# Antibody substitutions against a bacterial HTH merR-type domain-containing protein

Target sequence: MAIEEHVYFISVAARMLGMHPQTLRKYERLGLVQPSRTIGSMRLYSRDELARLKVIKRLVDDGGVNLAGVQRLLSVAEALQRIRALMRDQSLSARDARRLGQEMDDLLQMLGFD

Starting antibody Fv, numbered sequentially along each chain: VH: QVQLQESGPGLVKPSETLSLTCTVSGGSVSSDDYFWGWIRQPPGKGLEWIGSIYNGRSTYYNPSLKSRVTISVDTSKNQFSLKMNSMTAADTAVYYCARAVPLAVDVKTGALQMYFDYWGQGTLVTVSS VL: QSALTQPPSVSGAPGQRVAISCTGSSANIGAGNFVHWYQQLPRTAPKLLIYGNDIRPSGVPDRFSGSQSGTSASLVITGLQPEDEADYFCQSVDSDRNIYVFGTGTKVTVL

The two are predicted to dock like this:
């Protein structure tokens, strides 16, 4: 509710997450998050980006996953979310079934299957 | 460890221009992370935001003062300054410079949430004959 | 210019709890804008005490806490100490006027 109403600047976002701003800059450079920018080039972190950063922190700190592994896991999670969105559409048209199949194929390819 | 120090005259005649300078140490006035602001406090009264500057170029002023106020930066001296024209007795106050921290932007209104984490010691400016 | 309204004074004995209200409007606190708090000891500059409604900067004792609800905010001091005798100001942003507005100030007296 309050988080959904605001986008946060890097120093406050870092404090909210228990992280250093340099870590957030590193994650942006690695493509793990993509904060929006104001015209003055200040980074703005949305609710979704803060939630994503919390997942990354949990995977690294608690899960012991290196950042390359985090990148792969986030890509898999994004594909799963797209699949879940297609499944929530109440009926699977032929078009939707083809899209679902493509998302599953892409996910298998990311995991290294033919 | 950021420190701010105001400098300038303590006495200004009515109708003349106030000129104050804030020297910043332990940080850069050109930082992308902070705004630099002026706030005043009439004796025994509350605080009034005058204006702020970001990255040496973008200025934001209290509309009630905007016609009389200019804030600027001198990056070579690591300073920012306040000029206020047409001073009157009502402008007698302690003037503070402060570092302003942008916290967030309201998604619906665009309102910039900002607080002031480091303040100068303040300088009393009296407007009197 | 609309100020945020605070009681002019509150008092308490050492060890007691005092609360300072900060009352705004739908244009500032009621618009969902954050409230920040400053302590001003006699003849000194204001010092940041709380930001973002309830966040303490490093070095601020945990006996200071903040909250916000509706169009109002509150600063609470528990375990009141003699050194807490000061003026306290709240601050927010007015979304209609795009200005930063401060409260009228509250003098805390330690009996």
């Amino acid at each position: 509710m309050a988080i959904e109403e605001h986008v946060y600047f890097i120093s406050v976002a870092a404090r909210m997450l228990g992280m250093h701003p340099q870590t957030l800059r590193k994650y942006e450079r690695l493509g793990l998050v993509q904060p929006s920018r104001t015209i003055g080039s200040m980074r703005l972190y949305s609710r979704d980006e803060l939630a994503r950063l919390k997942v990354i922190k949990r995977l690294v700190d608690d899960g012991g996953v290196n950042l390359a592994g985090v990148q792969r896991l986030l890509s898999v999670a994004e594909a799963l979310q797209r699949i879940r969105a297609l499944m929530r559409d109440q009926s699977l048209s032929a078009r939707d079934a083809r899209r679902l199949g493509q998302e599953m194929d892409d996910l298998l390819q990311m995991l290294g299957f033919d | 460890q950021v420190q701010l120090q105001e400098s300038g005259p303590g006495l200004v005649k009515p109708s003349e221009t106030l000129s104050l300078t804030c020297t910043v140490s332990g940080g850069s006035v050109s930082s992308d992370d902070y705004f630099w602001g002026w706030i005043r406090q009439p004796p025994g009264k509350g605080l009034e935001w005058i204006g702020s500057i970001y990255n040496g170029r973008s200025t934001y002023y209290n509309p009630s003062l905007k016609s009389r106020v200019t804030i600027s930066v001198d990056t070579s001296k690591n300073q920012f300054s306040l000029k206020m024209n047409s001073m009157t007795a009502a402008d007698t106050a302690v003037y503070y410079c402060a570092r302003a921290v942008p916290l967030a932007v309201d998604v619906k209104t665009g309102a910039l949430q900002m607080y002031f984490d480091y303040w100068g010691q303040g300088t009393l400016v009296t407007v009197s004959s | 210019q609309s100020a945020l309204t605070q009681p002019p004074s509150v008092s308490g004995a050492p060890g007691q709890r005092v609360a300072i209200s900060c009352t705004g409007s739908s244009a500032n606190i009621g618009a969902g804008n954050f409230v920040h708090w400053y302590q001003q000891l006699p003849r000194t500059a204001p010092k940041l005490l709380i930001y973002g409604n309830d966040i303490r900067p490093s070095g601020v004792p945990d006996r200071f806490s903040g909250s916000q609800s509706g169009t109002s905010a509150s600063l609470v001091i528990t375990g009141l100490q003699p050194e807490d005798e000061a003026d306290y100001f709240c601050q927010s942003v007015d979304s209609d006027r795009n200005i930063y507005v401060f409260g009228t100030g509250t003098k805390v007296t330690v009996l």

All structures and outcomes here are computed, so experiments might show different effects on binding.

## Trial 1: VH alanine 104 to glycine, VH valine 105 to isoleucine

In CDR-H3, Ala104 rests against the target's His6 and Tyr8, while Val105 forms a backbone hydrogen bond with target Val7 and touches Phe9. What happens when one shrinks and the other grows?

Result: The variant ranks worse than the starting design. It cannot be placed reliably on the target. Glycine may remove useful packing and loosen the loop.

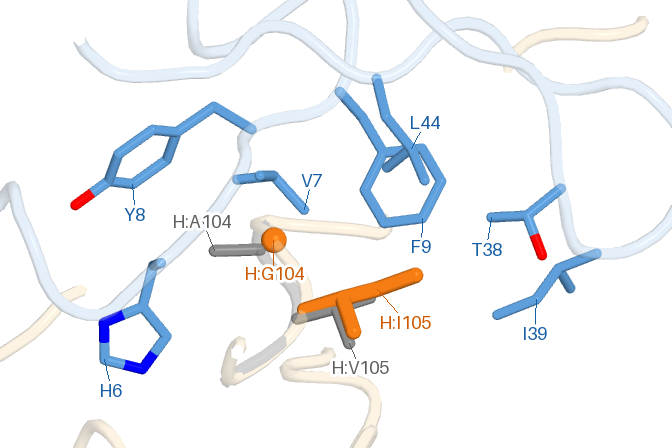
VH valine 105 to isoleucine and alanine 104 to glycine near target His6, Val7, Tyr8 and Phe9, with old side chains gray, new ones orange and target residues blue. Throughout, dashed lines are the polar contacts of just the one model drawn; the text goes by what most predictions agree on, which may be fewer bonds.

## Trial 2: VH proline 102 to histidine, VL arginine 56 to glutamate

VH Pro102 lies against target Phe9, and VL Arg56 makes a backbone hydrogen bond to target Arg15. How does the design take these substitutions?

Result: It comes out behind in the prediction, with no dependable binding mode. Proline's rigidity may help shape CDR-H3, though the charge reversal could also be responsible.

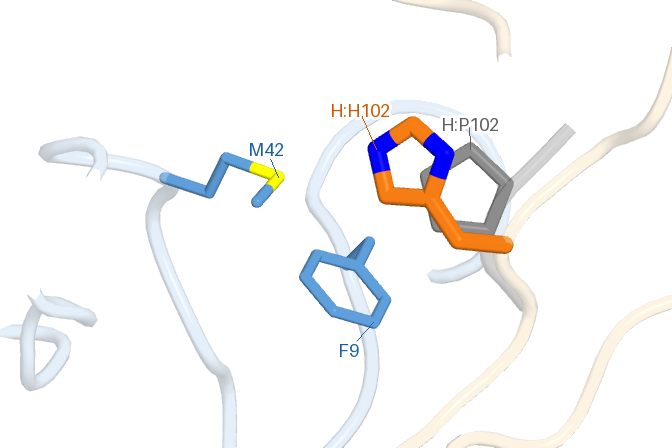
VH proline 102 to histidine, with target Phe9 and Met42.

## Trial 3: VH valine 105 to leucine, VL glycine 32 to isoleucine

VH Val105 meets target Val7 and Phe9, and the backbone of VL Gly32 hydrogen-bonds to target His6. What do larger hydrophobic side chains do here?

Result: The ranking is essentially unchanged, and the incumbent stays. Both backbone bonds survive, Leu105 additionally reaches target Leu44, and Ile32 touches target Glu5. The added contacts bring no clear net gain.

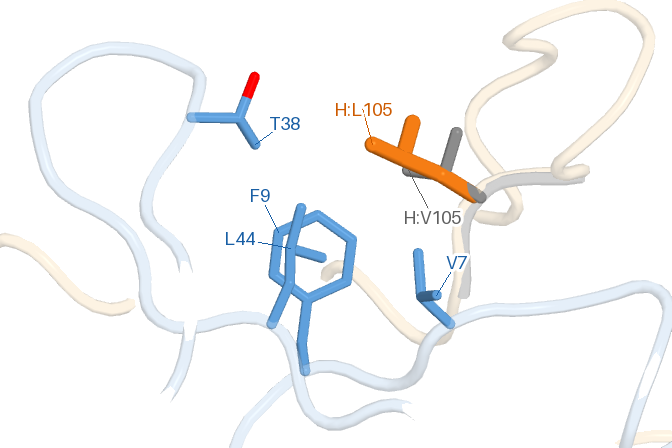
VH valine 105 to leucine, with target Val7, Phe9, Thr38 and Leu44.

## Trial 4: VH valine 101 to serine, VH valine 105 to threonine

Val101 only grazes target Ser11, whereas Val105 pairs with the target's backbone and touches its Phe9. How do hydroxyl groups fare at these positions?

Result: The pair is predicted to diminish binding. The contacts persist, so they do not explain the drop. Threonine resembles valine in shape, but its polarity may suit the Phe9 surface less well.

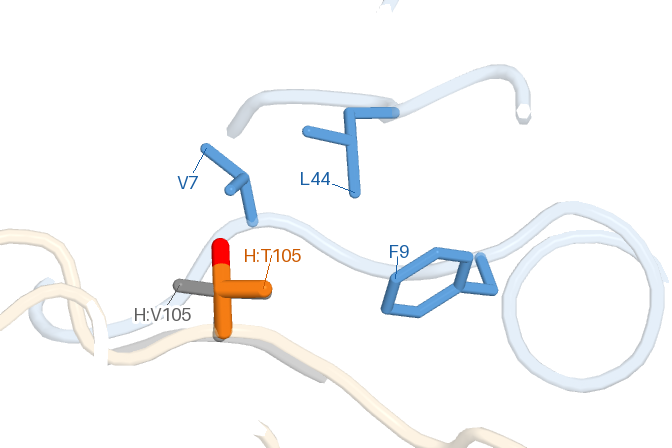
VH valine 105 to threonine, with target Val7, Phe9 and Leu44.

## Trial 5: VH leucine 103 to proline, VH alanine 104 to histidine

Leu103 touches target Tyr8 and Val12 and shares a backbone hydrogen bond with Phe9. Ala104 sits against target His6 and Tyr8. What follows from replacing both?

Result: The variant ranks far worse, and its placement becomes uncertain. Proline lacks an amide hydrogen and may disrupt the backbone pairing, while histidine may crowd alanine's site.

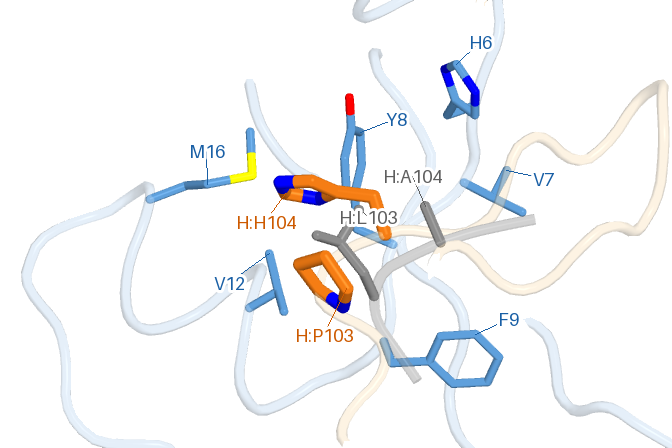
VH alanine 104 to histidine and leucine 103 to proline, overlaid on the earlier design's pose near target His6, Tyr8, Phe9 and Val12.

## Trial 6: VH aspartate 32 to histidine, VH proline 102 to threonine

Asp32, in CDR-H1, brushes target Met42, and Pro102 contacts target Phe9. How does this combination compare with the incumbent?

Result: It falls far behind in the prediction, without a trustworthy docking arrangement. A second setback involving Pro102 suggests that its ring matters, although neither trial changes it alone.

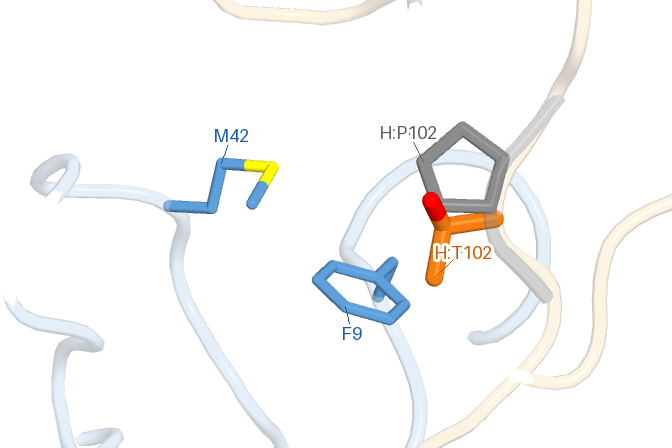
VH proline 102 to threonine, superimposed on the earlier design's pose beside target Phe9 and Met42.

## Trial 7: VH phenylalanine 35 to methionine, VL phenylalanine 34 to lysine

VH Phe35 lightly touches target Met42, while VL Phe34 nestles against target His6 and Tyr8. What is the effect of replacing both rings?

Result: These substitutions are predicted to destabilize the complex greatly. No convincing orientation emerges. A charged, flexible lysine is probably a poor stand-in for a ring among aromatic neighbours, and VH Phe35 may also support the loops.

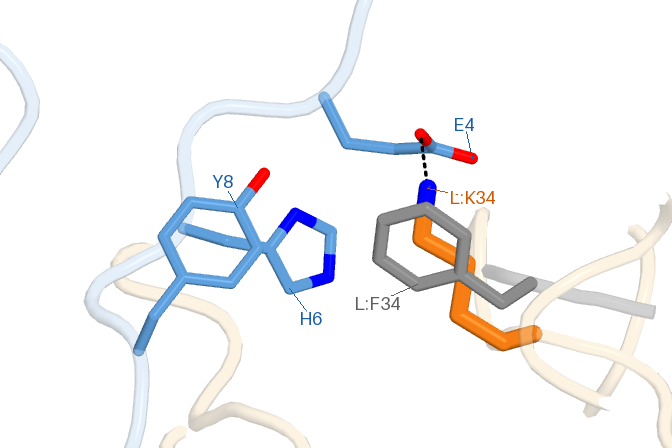
VL phenylalanine 34 to lysine, with target Glu4, His6 and Tyr8.

## Trial 8: VH alanine 104 to glutamate, VH aspartate 106 to asparagine

Ala104 contacts target His6 and Tyr8, and Asp106 skims target Glu5 and His6. What comes of moving the negative charge along the loop?

Result: The design ranks much worse, and the prediction cannot settle how it sits. All three variants replacing Ala104 have lost ground, hinting at a snug site suited to a methyl group.

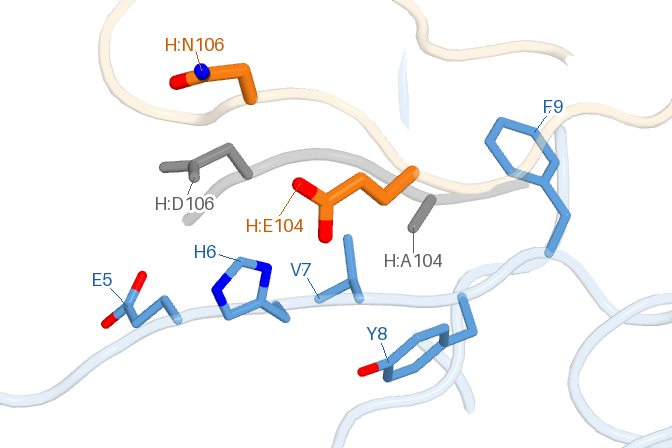
VH alanine 104 to glutamate and aspartate 106 to asparagine, beside target Glu5 through Phe9.

## Trial 9: VH valine 105 to isoleucine, VH tyrosine 115 to phenylalanine

Val105 engages target Val7 and Phe9, while Tyr115 has only marginal contact with target Val12. How do two conservative substitutions perform?

Result: Together they are predicted to boost binding, and both enter the incumbent. Ile105 keeps valine's contacts and adds target Leu44. Phe115 still grazes Val12, and VL Tyr51 loses its hydrogen bond to target Arg15.

Fuller hydrophobic packing may help, but leucine also reached Leu44 without a net gain, so isoleucine's branching or the removed hydroxyl could matter. Trial 1's setback now points toward Gly104.

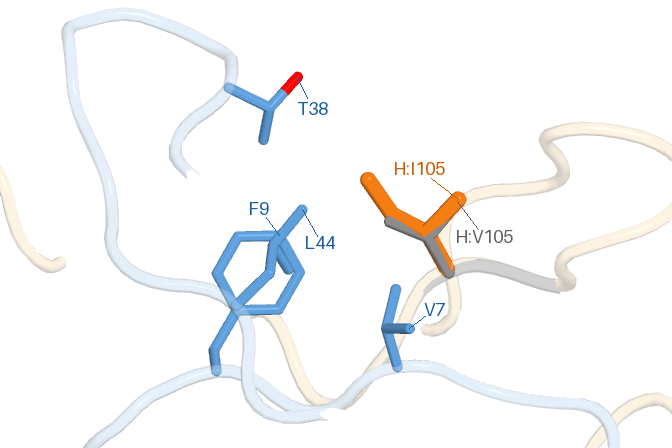
VH valine 105 to isoleucine, with target Val7, Phe9, Thr38 and Leu44.

## Trial 10: VH isoleucine 105 to tryptophan, VH valine 107 to serine

Ile105 pairs with target Val7 and covers Phe9 and Leu44. Val107 forms a backbone hydrogen bond with target Glu5 and leans on Glu5 and His6. How does redistributing their bulk turn out?

Result: Predicted binding is greatly diminished, with no reliable placement on the target. Tryptophan may be too large to preserve the backbone pairing, and serine offers less packing surface.

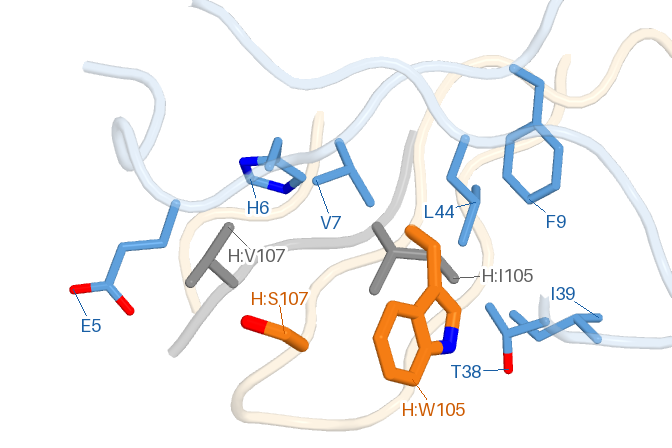
VH isoleucine 105 to tryptophan and valine 107 to serine, near target Glu5, His6, Val7, Phe9 and Leu44.

## Trial 11: VH leucine 103 to aspartate, VH aspartate 106 to asparagine

Leu103 touches target Tyr8 and Val12 and bonds to the Phe9 backbone. In the incumbent, Asp106 lies near the similarly charged target Glu5. What if the charge moves to position 103?

Result: The variant comes out ahead in the prediction, and both substitutions are kept. Asp103 retains the backbone bond and Val12 contact but leaves Tyr8. Asn106 settles against target His6, and VH Gln113 trades its packing on His6 for a hydrogen bond.

Relieving repulsion with Glu5 is a plausible reason, which would implicate Glu104 in trial 8.

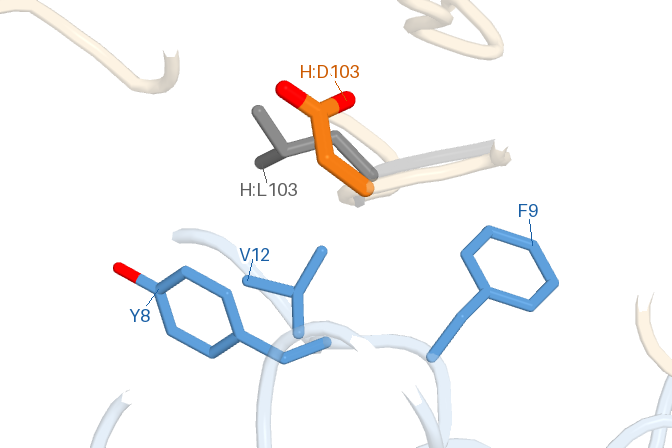
VH leucine 103 to aspartate, with target Tyr8, Phe9 and Val12.

## Trial 12: VH leucine 112 to arginine, VH aspartate 117 to glutamate

Leu112 rests on target Phe9, and Asp117 makes no lasting contact with the target. What do longer, charged side chains bring?

Result: They are predicted to stabilize the complex, and this design becomes the incumbent. Arg112 still lies against Phe9, while Glu117 forms a salt bridge with target Arg15, probably thanks to its extra methylene. That bridge may outweigh two lost contacts, VH Tyr54 with target Ile39 and VH Pro102 with target Met42.

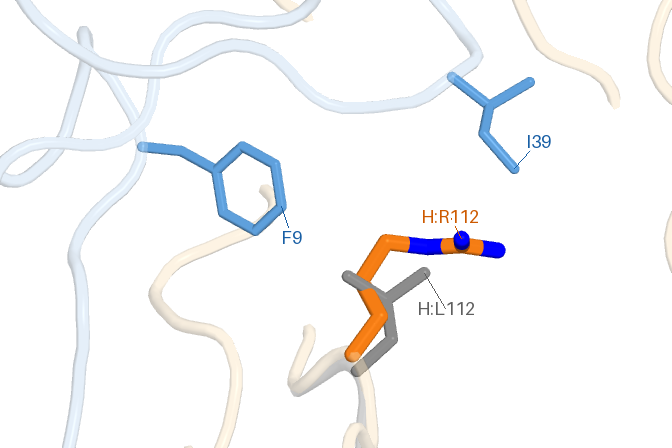
VH leucine 112 to arginine, with target Phe9 and Ile39.

## Trial 13: VH aspartate 32 to asparagine, VH glutamate 117 to leucine

Asp32 brushes target Met42, and Glu117 pairs with target Arg15. What happens when both become neutral?

Result: The variant ranks worse than the incumbent. Asn32 keeps the faint contact, but Leu117 has no stable partner on the target. The missing salt bridge is the likelier cause.

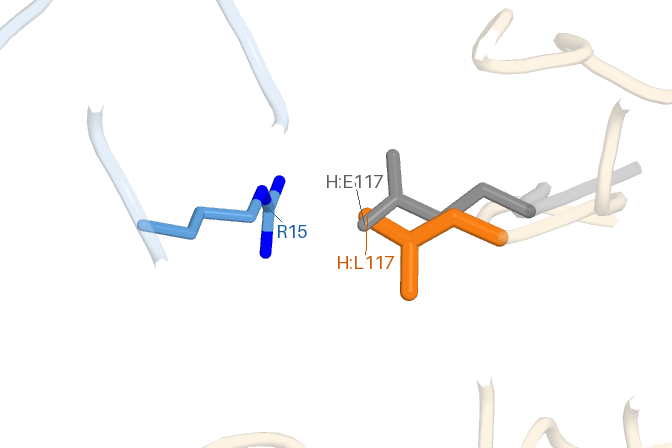
VH glutamate 117 to leucine, with target Arg15.

## Trial 14: VH aspartate 103 to tyrosine, VH phenylalanine 115 to asparagine

Asp103 bonds to the target's Phe9 backbone, and both it and Phe115 now lie against target Val12. How does the design respond to relocating an aromatic ring?

Result: It comes out behind in the prediction. Tyr103 keeps aspartate's contacts and adds target Tyr8, but Asn115 loses Val12. VH Tyr54 gains a hydrogen bond to the target's Gly40 backbone, VH Pro102 regains Met42, and VH Arg99 no longer sits near the like-charged target Arg15.

Those gains may be too small to offset the lost Val12 packing, the broken salt bridge from VH Glu117 to Arg15, and VH Val107's lost contact with target Val7.

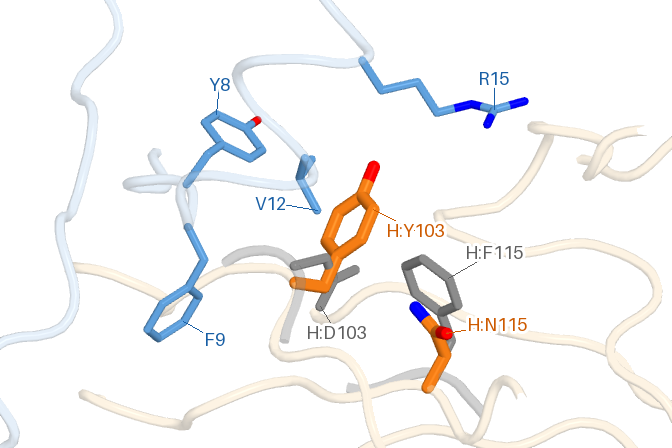
VH aspartate 103 to tyrosine and phenylalanine 115 to asparagine, with target Tyr8, Phe9, Val12 and Arg15.

## The final design

The overall best is the trial 12 design, which ranks far better than the start and has a confidently predicted interface. It carries VH Asp103, Ile105, Asn106, Arg112, Phe115 and Glu117.

Final sequences: VH: QVQLQESGPGLVKPSETLSLTCTVSGGSVSSDDYFWGWIRQPPGKGLEWIGSIYNGRSTYYNPSLKSRVTISVDTSKNQFSLKMNSMTAADTAVYYCARAVPDAINVKTGARQMFFEYWGQGTLVTVSS VL: QSALTQPPSVSGAPGQRVAISCTGSSANIGAGNFVHWYQQLPRTAPKLLIYGNDIRPSGVPDRFSGSQSGTSASLVITGLQPEDEADYFCQSVDSDRNIYVFGTGTKVTVL

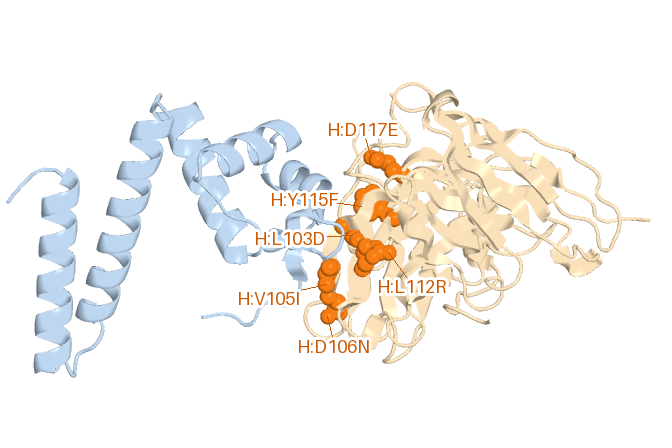
The whole final complex, with the target pale blue, the binder pale orange and side chains that differ from the start as orange spheres.

## What this target wants from a binder

The predictions favor a CDR-H3 whose backbone pairs with target Glu5, Val7 and Phe9 through VH positions 107, 105 and 103. Along it, the favored VH side chains are proline at 102, small alanine at 104, isoleucine at 105 against target Phe9 and Leu44, neutral asparagine at 106 and valine at 107. Positions 103 and 112 tolerate charge.

Around this core, VL Phe34 supplies a ring for target His6 and Tyr8, and VH Phe115 covers target Val12. Acidic VH Glu117 and Asp33 meet target Arg15 and Arg25, respectively.

With the caution that every substitution was tested in a pair, the predictions favor avoiding proline at VH 103, replacements of VH Pro102, VH Ala104 or VL Phe34, polar or very bulky residues at VH 105, negative charge beside target Glu5, and loss of the Arg15 salt bridge.